Antibody replacements against a GFA family protein

The target is a GFA family protein from Alphaproteobacteria: MAEAHEGGCLCGRVRFRVTGPPIRTSVCHCAFCQRRTGSAFAVLPFFKAEAVEMTGAAPATYRHVSDESGRWLEVEFCPRCGANTGLRVERAPQGRVIAGGCFDDPGWFGVDRHIWTRSKLPWVALPADCVLEEKG

The starting antibody Fv, numbered sequentially along each chain: VH: DVQLQESGPSLVKPSQTLSLTCSVTGDSITRTAYSWIRKFPGNRLEYMGYVDALGEAAYNPSLKSRISITRDTSKNQYYLDLNSVTTEDTATYYCANYALAYWGQGTLVTVSA VL: DIVLTQSPATLSVTPGNSVSLSCRASQSVGKELHWYQQKSHESPRLLIKAASTLASGIPSRFSGSGSGTDFTLSINSVETEDFGMYFCQQSEEDIYTFGGGTKLEIK

Computed backbone of the complex, before any changes:
């Protein structure tokens, strides 16, 4: 029986429920993720789209198109409180990222890998037992 | 499962304050926003406003000078106060979650001298 | 305010026939349009969320379509339990509005 996990934004207008574990959870250290989150890195559990149910208001979106690759990425957020709730990416249209910090109890998932570690802030320590990738 | 139940008086005199309570079970009112809606005679629905997971409220502009939505997280209840009521405020009042997926049974409030 | 106009106001139908109900928004609401059923002496019941997603426990004879300003609720092979009021609701703005309703009644 697959476990369900719920979460949402700060003001509770955007809510979600996921069923089952993420396909993969990455911690991304790239400059784009640093700037968009205002943090040292982003925690990116990635789910099949059908595993994610929106149970409150749908998030607002901001679409970014990379100047280098031409590929889009959609940042999902609550337009009232500003919380980043997820991402969608062109390369994985059947998937959906939930911002890991938005789960009500965020300790349930593990981290599989750290990506873009060449852009890691110098005071962040990497775990010894994770896959480390200098690029995404 | 989330369950909501309205309670309060069924008769209020004009110029008084209409006060209702919504009791929520099966979810914490600190996790999502919760709403008040009313249905007038003649089947018109009006969204009155909500209180969010942080305890901040937002109101329908048509009511903003008269309405207050508050909560008590220790009782898992939230409240509607509608000041200076008239007979035009006679309606069935519902509480619901923000997505409007779960509704209370509704309570008829008649405003009459 | 985003105004939702429902038509027709009343729709008479013989059970077994199919019907469509219209909701038109005064400005685009994207897919943020939801449908509710309300029978006499009951609370509203969510049927369709986000224009086309069937809510949990709702029979598959109900379906929704549309985006932007024009939306349709369809009921395939109406059953006697389907008679009552139907409302659309927008969530594009955080203070919601409802349509005026369509009464579905037996012919």
């Amino acid at each position: 029986m697959a476990e369900a996990h719920e979460g949402g934004c700060l003001c509770g207008r955007v809510r979600f429920r996921v069923t089952g574990p993420p396909i993969r959870t990455s911690v991304c250290h790239c400059a784009f993720c640093q700037r968009r989150t205002g943090s040292a890195f982003a925690v990116l559990p990635f789910f099949k789209a059908e595993a994610v149910e929106m149970t409150g208001a749908a998030p607002a979106t901001y679409r970014h198109v990379s100047d280098e690759s031409g590929r889009w990425l959609e940042v999902e957020f609550c337009p009232r409180c500003g919380a980043n709730t997820g991402l969608r990416v062109e390369r994985a249209p059947q998937g959906r990222v939930i911002a890991g910090g938005c789960f009500d109890d965020p300790g349930w998932f593990g981290v599989d890998r750290h990506i873009w570690t060449r852009s890691k802030l110098p005071w962040v320590a990497l775990p010894a037992d994770c896959v480390l990738e200098e690029k995404g | 499962d989330v369950q909501l139940q309205e309670s309060g008086p069924s008769l209020v005199k004009p110029s008084q304050t209409l006060s209702l309570t919504c009791s929520v079970t099966g979810d914490s009112i600190t996790r999502t926003a919760y709403s008040w809606i009313r249905k007038f005679p003649g089947n018109r629905l009006e969204y009155m406003g909500y209180v969010d997971a942080l305890g901040e409220a937002a109101y329908n502009p048509s009511l903003k000078s008269r309405i207050s939505i508050t909560r008590d997280t220790s009782k898992n209840q939230y409240y509607l106060d509608l000041n200076s009521v008239t007979t035009e405020d006679t309606a069935t009042y519902y509480c619901a979650n923000y997505a409007l997926a779960y509704w209370g049974q509704g309570t008829l409030v008649t405003v009459s001298a | 305010d985003i105004v939702l106009t429902q038509s027709p106001a009343t729709l008479s139908v013989t059970p077994g026939n199919s019907v469509s109900l219209s909701c038109r928004a005064s400005q685009s609401v994207g897919k943020e349009l939801h449908w509710y059923q309300q029978k006499s002496h009951e609370s509203p019941r969510l049927l369709i969320k986000a224009a086309s997603t069937l809510a949990s426990g709702i029979p598959s004879r109900f379906s929704g379509s549309g985006s932007g300003t024009d939306f349709t609720l369809s009921i395939n092979s109406v059953e006697t339990e389907d008679f009552g009021m139907y409302f659309c609701q927008q969530s594009e703005e955080d203070i919601y509005t409802f349509g005026g309703g369509t009464k579905l009644e037996i012919k």

Every structure and binding outcome here comes from computation, and none has been measured.

1. Problem: With the starting antibody as the template, how does VH Thr32Gly+Tyr98Phe+Ala101Tyr fare? Solution: It is a predicted gain and becomes the template. In CDR-H3, VH Tyr101 rests against target Thr55, where alanine made no steady contact. VH Phe98 still packs against target Arg13 and Ala57, without tyrosine's hydrogen bond to Arg13. In CDR-H1, VH Gly32 gives up threonine's hydrogen bond to target Gly12 and its packing on Arg15. Nearby, VH Ala33 gains packing on target Arg13 and VH Asn97 bonds to the Thr55 backbone, while VL Lys49 loses its salt bridge to target Glu53. No single replacement can take the credit.

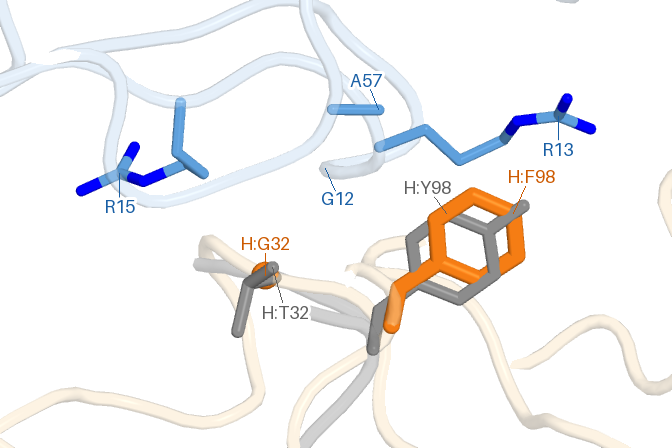
VH Tyr98Phe and Thr32Gly beside target Gly12, Arg13, Arg15 and Ala57, with old side chains gray, new ones orange and target residues blue. Throughout, dashed lines are the polar contacts of just the one model drawn; the description keeps to bonds found in a majority of the models.

2. Problem: What follows from VL Gly30Asp+Ser91Leu+Glu92Tyr? Solution: The mutant is less likely to bind, by the model, and the template stays. None of these CDR-L1 and CDR-L3 positions holds a steady target contact before or after. VH Ala33 loses its packing on target Arg13, but the contacts do not reveal why.

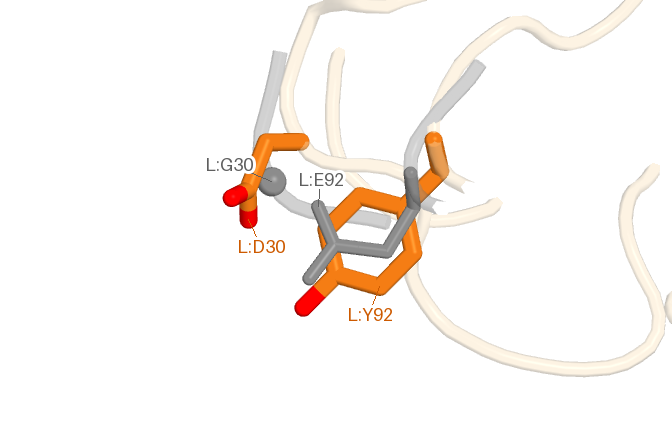
VL Gly30Asp and Glu92Tyr, with no target residue near enough to draw.

3. Problem: How does the larger ring of VH Phe98Trp affect the template? Solution: It brings a predicted loss and is dropped. Tryptophan keeps the packing on target Arg13 but not on Ala57, and VH Ala33 also comes away from Arg13. The bulkier ring probably fits this space less well.

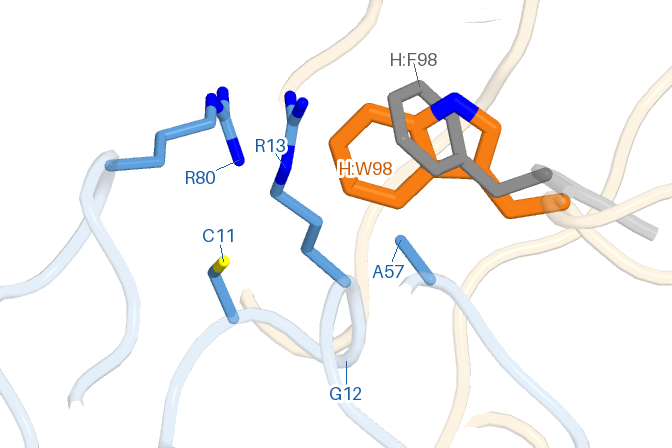
VH Phe98Trp near target Cys11, Gly12, Arg13, Ala57 and Arg80.

4. Problem: What does VH Tyr102Phe do in CDR-H3? Solution: The model rates it less likely to bind, so tyrosine stays. Tyrosine lightly brushes target Arg17 and Thr55, whereas phenylalanine brushes only Thr55. The hydroxyl may suit the polar surroundings of Arg17, though such faint contacts are thin evidence.

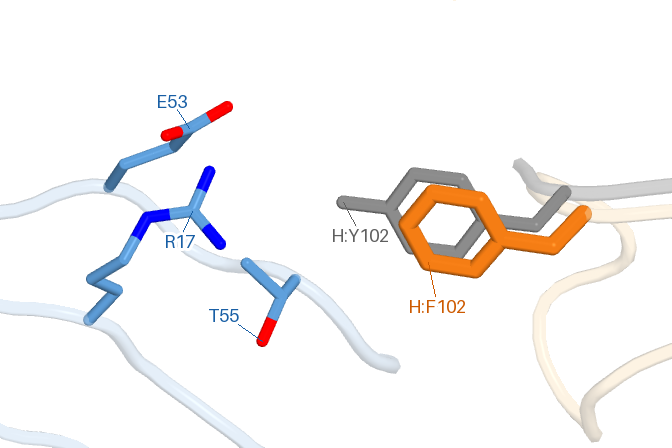
VH Tyr102Phe near target Arg17, Glu53 and Thr55.

5. Problem: How does VH Phe98Gln compare with the template? Solution: A predicted loss leaves the template unchanged. Packing on target Arg13 and Ala57 gives way to glancing contact with Gly12 and Arg13. VH Ala33 loses both its backbone hydrogen bond to target Gly12 and its packing on Arg13. VH Tyr50 gains contacts with target Arg80, but a flexible polar side chain seems a poor substitute for the flat ring.

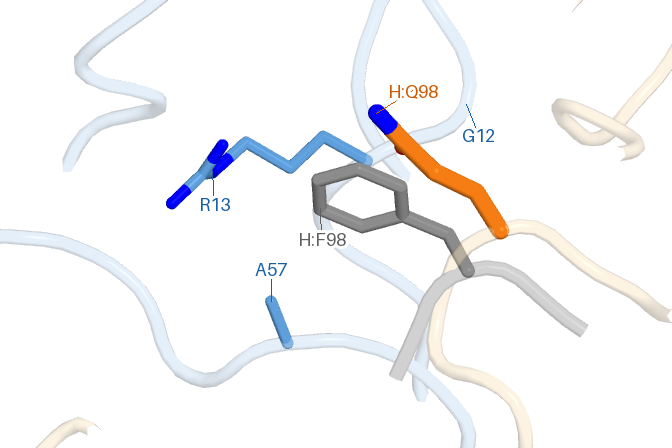
VH Phe98Gln near target Gly12, Arg13 and Ala57.

6. Problem: What is the outcome of VH Gly32Gln+Phe98Tyr with VL Glu92Tyr? Solution: This mutant is a predicted loss and is set aside. VH Gln32 packs against target Gly12 and Arg15, VH Tyr98 restores the hydrogen bond to Arg13, and VL 92 still has no steady contact. However, VH Arg31 loses its salt bridge to target Asp104, and VH Ala33 its packing on Arg13. Glutamine may displace its CDR-H1 neighbours, but its effect is not isolated.

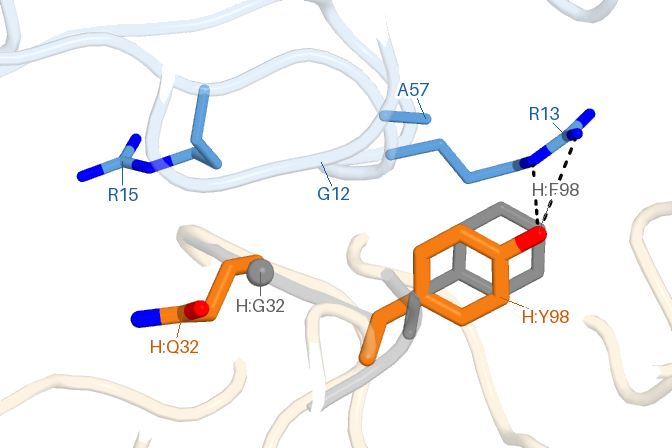
VH Phe98Tyr and Gly32Gln beside target Gly12, Arg13, Arg15 and Ala57.

7. Problem: What happens with VH Arg31Gly in CDR-H1? Solution: Binding becomes less likely, by the model, and arginine is retained. The backbone hydrogen bond to target Arg15 survives, since it needs no side chain. The salt bridge and packing with target Asp104 disappear, as does VH Ala33's packing on Arg13. A long, positive side chain appears useful opposite this aspartate.

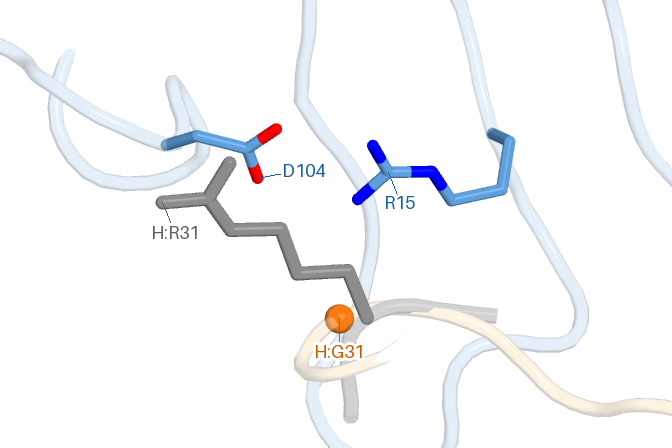
VH Arg31Gly near target Arg15 and Asp104.

8. Problem: How does the branched side chain of VH Phe98Val fare? Solution: It gives a predicted loss, so the template holds. Valine packs on target Arg13 but no longer on Ala57, and VH Tyr101 loses its packing on Thr55. Hydrophobicity alone seems insufficient, as valine probably lacks the reach to span both target loops.

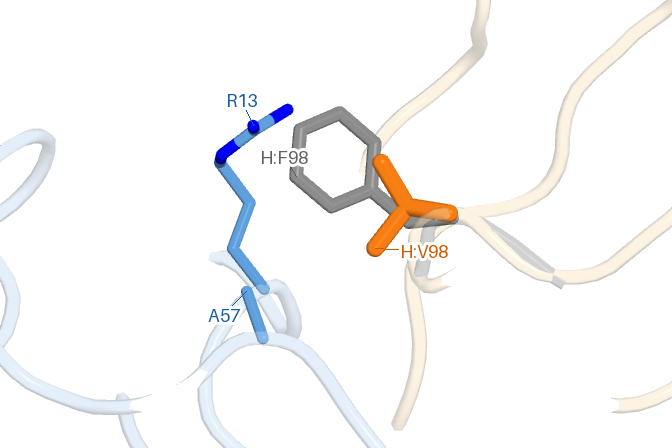
VH Phe98Val near target Arg13 and Ala57.

9. Problem: What does VH Phe98Ser do? Solution: The predicted loss is large, and the mutant is discarded. Serine only grazes target Gly12, Arg13, Gly56 and Ala57, and VH Ala33 stops packing on Arg13. VH Tyr50 again picks up target Arg80. The small polar side chain likely leaves the ring's space unfilled.

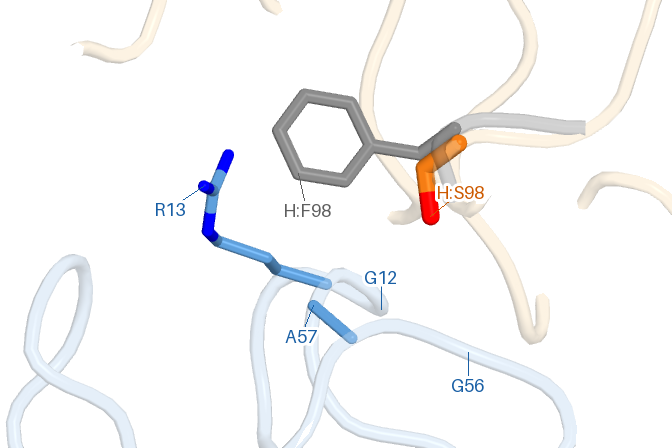
VH Phe98Ser near target Gly12, Arg13, Gly56 and Ala57.

10. Problem: How does VH Phe98Tyr+Tyr101Ala with VL Glu92Tyr compare? Solution: By the model it is less likely to bind, and the template remains. VH Tyr98 packs much as phenylalanine does, and VL 92 makes no steady contact either way. VH Ala101 cannot reach target Thr55, VH Asn97 loses its bond to that residue's backbone, and VH Ala33 leaves Arg13. The weaker hold on Thr55 is a plausible cause, though the replacements come together.

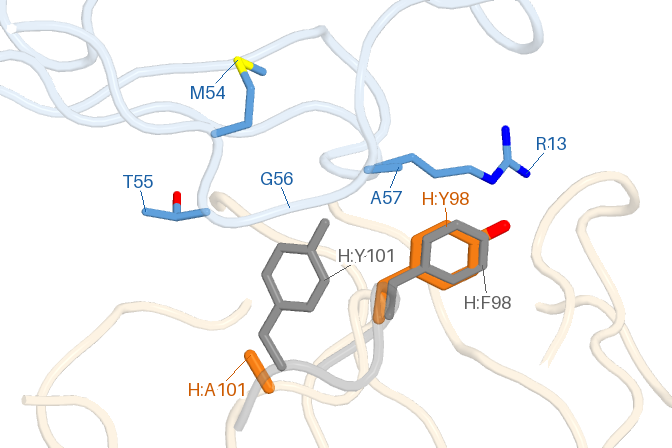
VH Phe98Tyr and Tyr101Ala beside target Arg13, Met54, Thr55, Gly56 and Ala57.

11. Problem: What results from VH Arg31Trp+Ala33Gln+Tyr50Glu? Solution: A large predicted loss rules it out. The model cannot place this mutant reliably, so its contacts are unknown. In the template, VH Arg31 pairs with target Asp104, VH Ala33 lies against Gly12 and Arg13, and VH Tyr50 in CDR-H2 skims Arg13. Lost charge pairing and crowding are both possible causes.

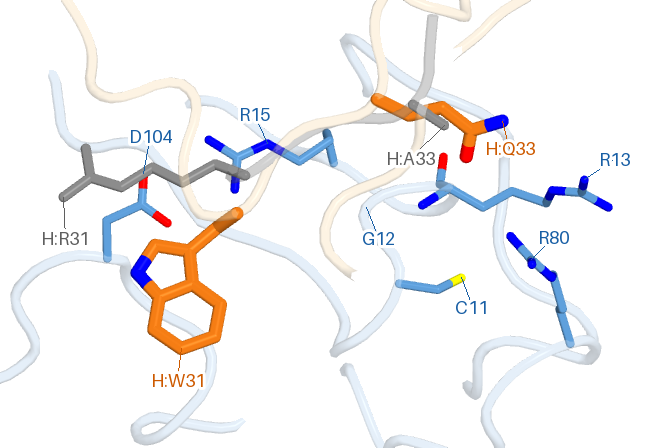
VH Arg31Trp and Ala33Gln near target Cys11, Gly12, Arg13, Arg15, Arg80 and Asp104.

12. Problem: How does VH Arg31Glu+Ala53Gly+Tyr102Arg fare? Solution: It is far less likely to bind, by the model, and is not kept. No dependable binding arrangement emerges. Judging from the template, VH Glu31 would face the like charge of target Asp104, and VH Arg102 that of Arg17. VH Gly53 would remove the methyl group that rests on target Cys11. Any of these could contribute.

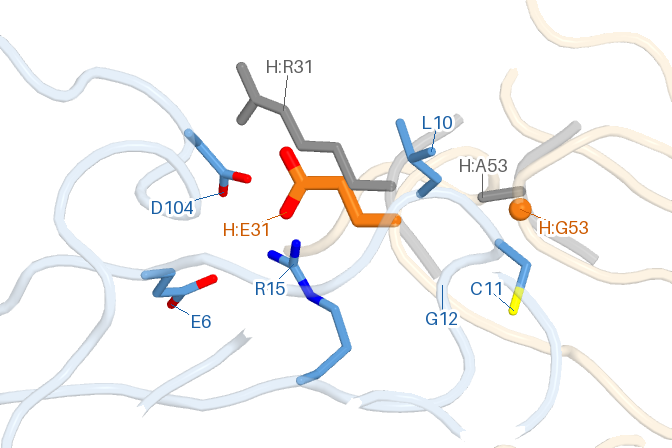
VH Arg31Glu and Ala53Gly, laid onto the template's pose, near target Glu6, Leu10, Cys11, Gly12, Arg15 and Asp104.

13. Problem: What does VL Ser91Leu do on its own? Solution: It yields a predicted gain and becomes the template. Leucine just reaches target Arg13, where serine had no steady contact. VH Tyr50 now packs on target Arg13 and Arg80 and hydrogen-bonds to Arg80, although VH Arg31 loses its backbone bond to Arg15. Leucine may help indirectly by settling neighbouring side chains. The loss in mutant 2 therefore probably involves the accompanying replacements.

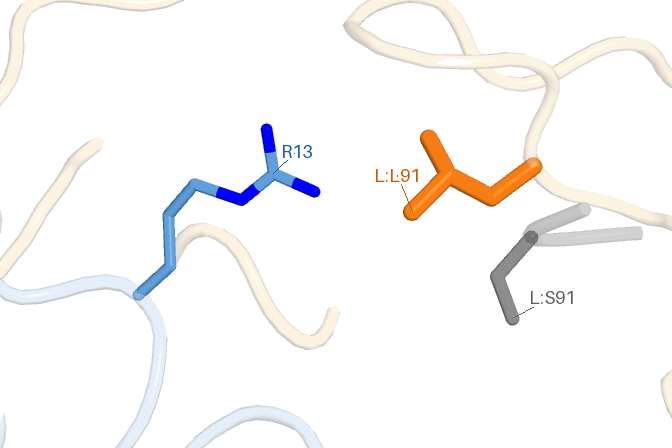
VL Ser91Leu near target Arg13.

14. Problem: What is the effect of VH Ala99Gly in CDR-H3? Solution: The mutant is more likely to bind, by the model, and takes over as the template. Alanine packs on target Gly56, while glycine lightly touches Thr55, Gly56 and Ala57. VH Arg31 regains its backbone bond to target Arg15. VH Asp27 forms a salt bridge with Arg15, though it also nears the like charge of target Asp104. Removing the methyl group may let the loops seat more comfortably.

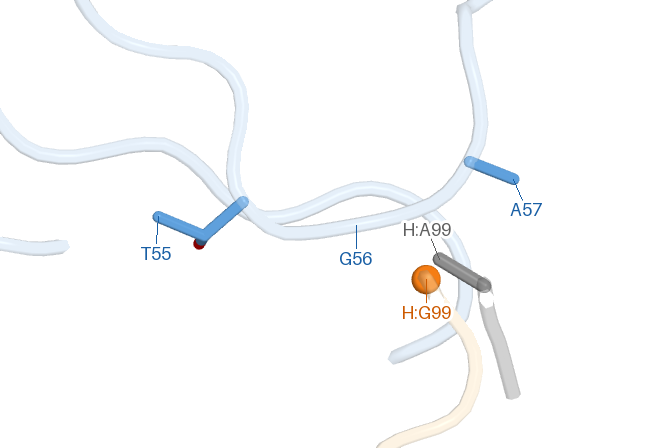
VH Ala99Gly near target Thr55, Gly56 and Ala57.

15. Problem: How does VH Gly32Tyr+Phe98Met+Tyr102Phe compare? Solution: The model predicts a large loss, and the template stands. The mutant's placement is too uncertain to assign contacts. Tyrosine may crowd VH 32, where glycine skims target Cys11, Gly12 and Arg15. Methionine removes the ring packed on target Arg13 and Ala57, and VH Phe102 cannot make the hydrogen bond that tyrosine now forms with Arg17. Their separate shares are unknown.

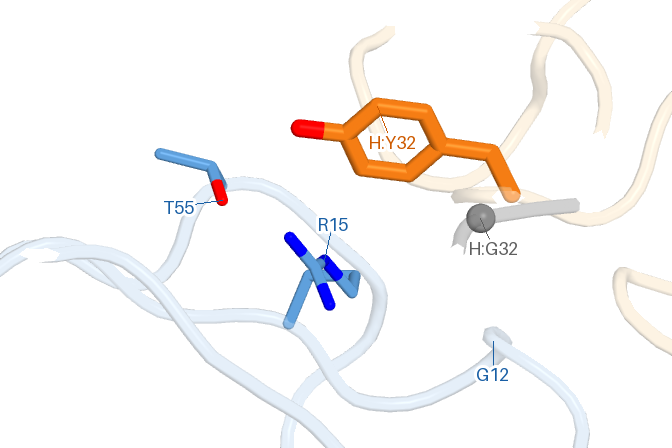
VH Gly32Tyr near target Gly12, Arg15 and Thr55.

The best design overall is mutant 14, carrying VH Thr32Gly+Tyr98Phe+Ala99Gly+Ala101Tyr and VL Ser91Leu. It has a confidently modelled interface and a large predicted gain over the start.

Its sequence is: VH: DVQLQESGPSLVKPSQTLSLTCSVTGDSITRGAYSWIRKFPGNRLEYMGYVDALGEAAYNPSLKSRISITRDTSKNQYYLDLNSVTTEDTATYYCANFGLYYWGQGTLVTVSA VL: DIVLTQSPATLSVTPGNSVSLSCRASQSVGKELHWYQQKSHESPRLLIKAASTLASGIPSRFSGSGSGTDFTLSINSVETEDFGMYFCQQLEEDIYTFGGGTKLEIK

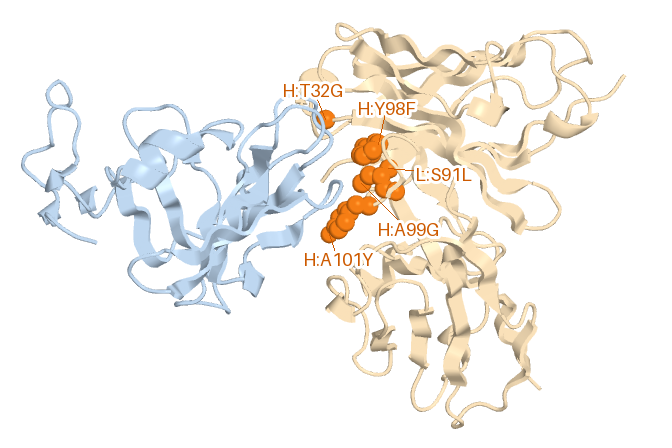
The whole final complex, with the target pale blue, the binder pale orange and side chains that differ from the start as orange spheres.

The predictions favor a binder that surrounds target Arg13. VH Ala33, Tyr50 and Phe98 pack on it, the VL Glu93 backbone hydrogen-bonds to it, and VL Asp94 supplies an opposite charge, with leucine preferred over serine at nearby VL 91. At VH 98, a phenyl ring spanning target Arg13 and Ala57 does better than tryptophan, valine, glutamine or serine.

Along target Cys11 and Gly12, the modelled interface uses backbone hydrogen bonds from small residues, VH Ala53 and Ala33. Glycine is favored at VH 99, and the best design also has it at VH 32, although that choice is never tested alone. Target Arg17, Glu53 and Thr55 are served by VH Tyr101 and Tyr102, which offer rings for packing and hydroxyls for hydrogen bonds, with VH Asn97 bonding to the Thr55 backbone. VH Asp27 and Asp1 pair with target Arg15 and Arg17 respectively. Arginine is preferred to glycine at VH 31, where it ends up packed on target Asp104 without the earlier salt bridge.

The predictions argue against losing the ring at VH 98, the arginine at VH 31 or the hydroxyl at VH 102. Less certainly, since the evidence comes from combined replacements, they also disfavor bulk at VH 32 and 33 and like charges facing target Asp104 from VH 31 or Arg17 from VH 102.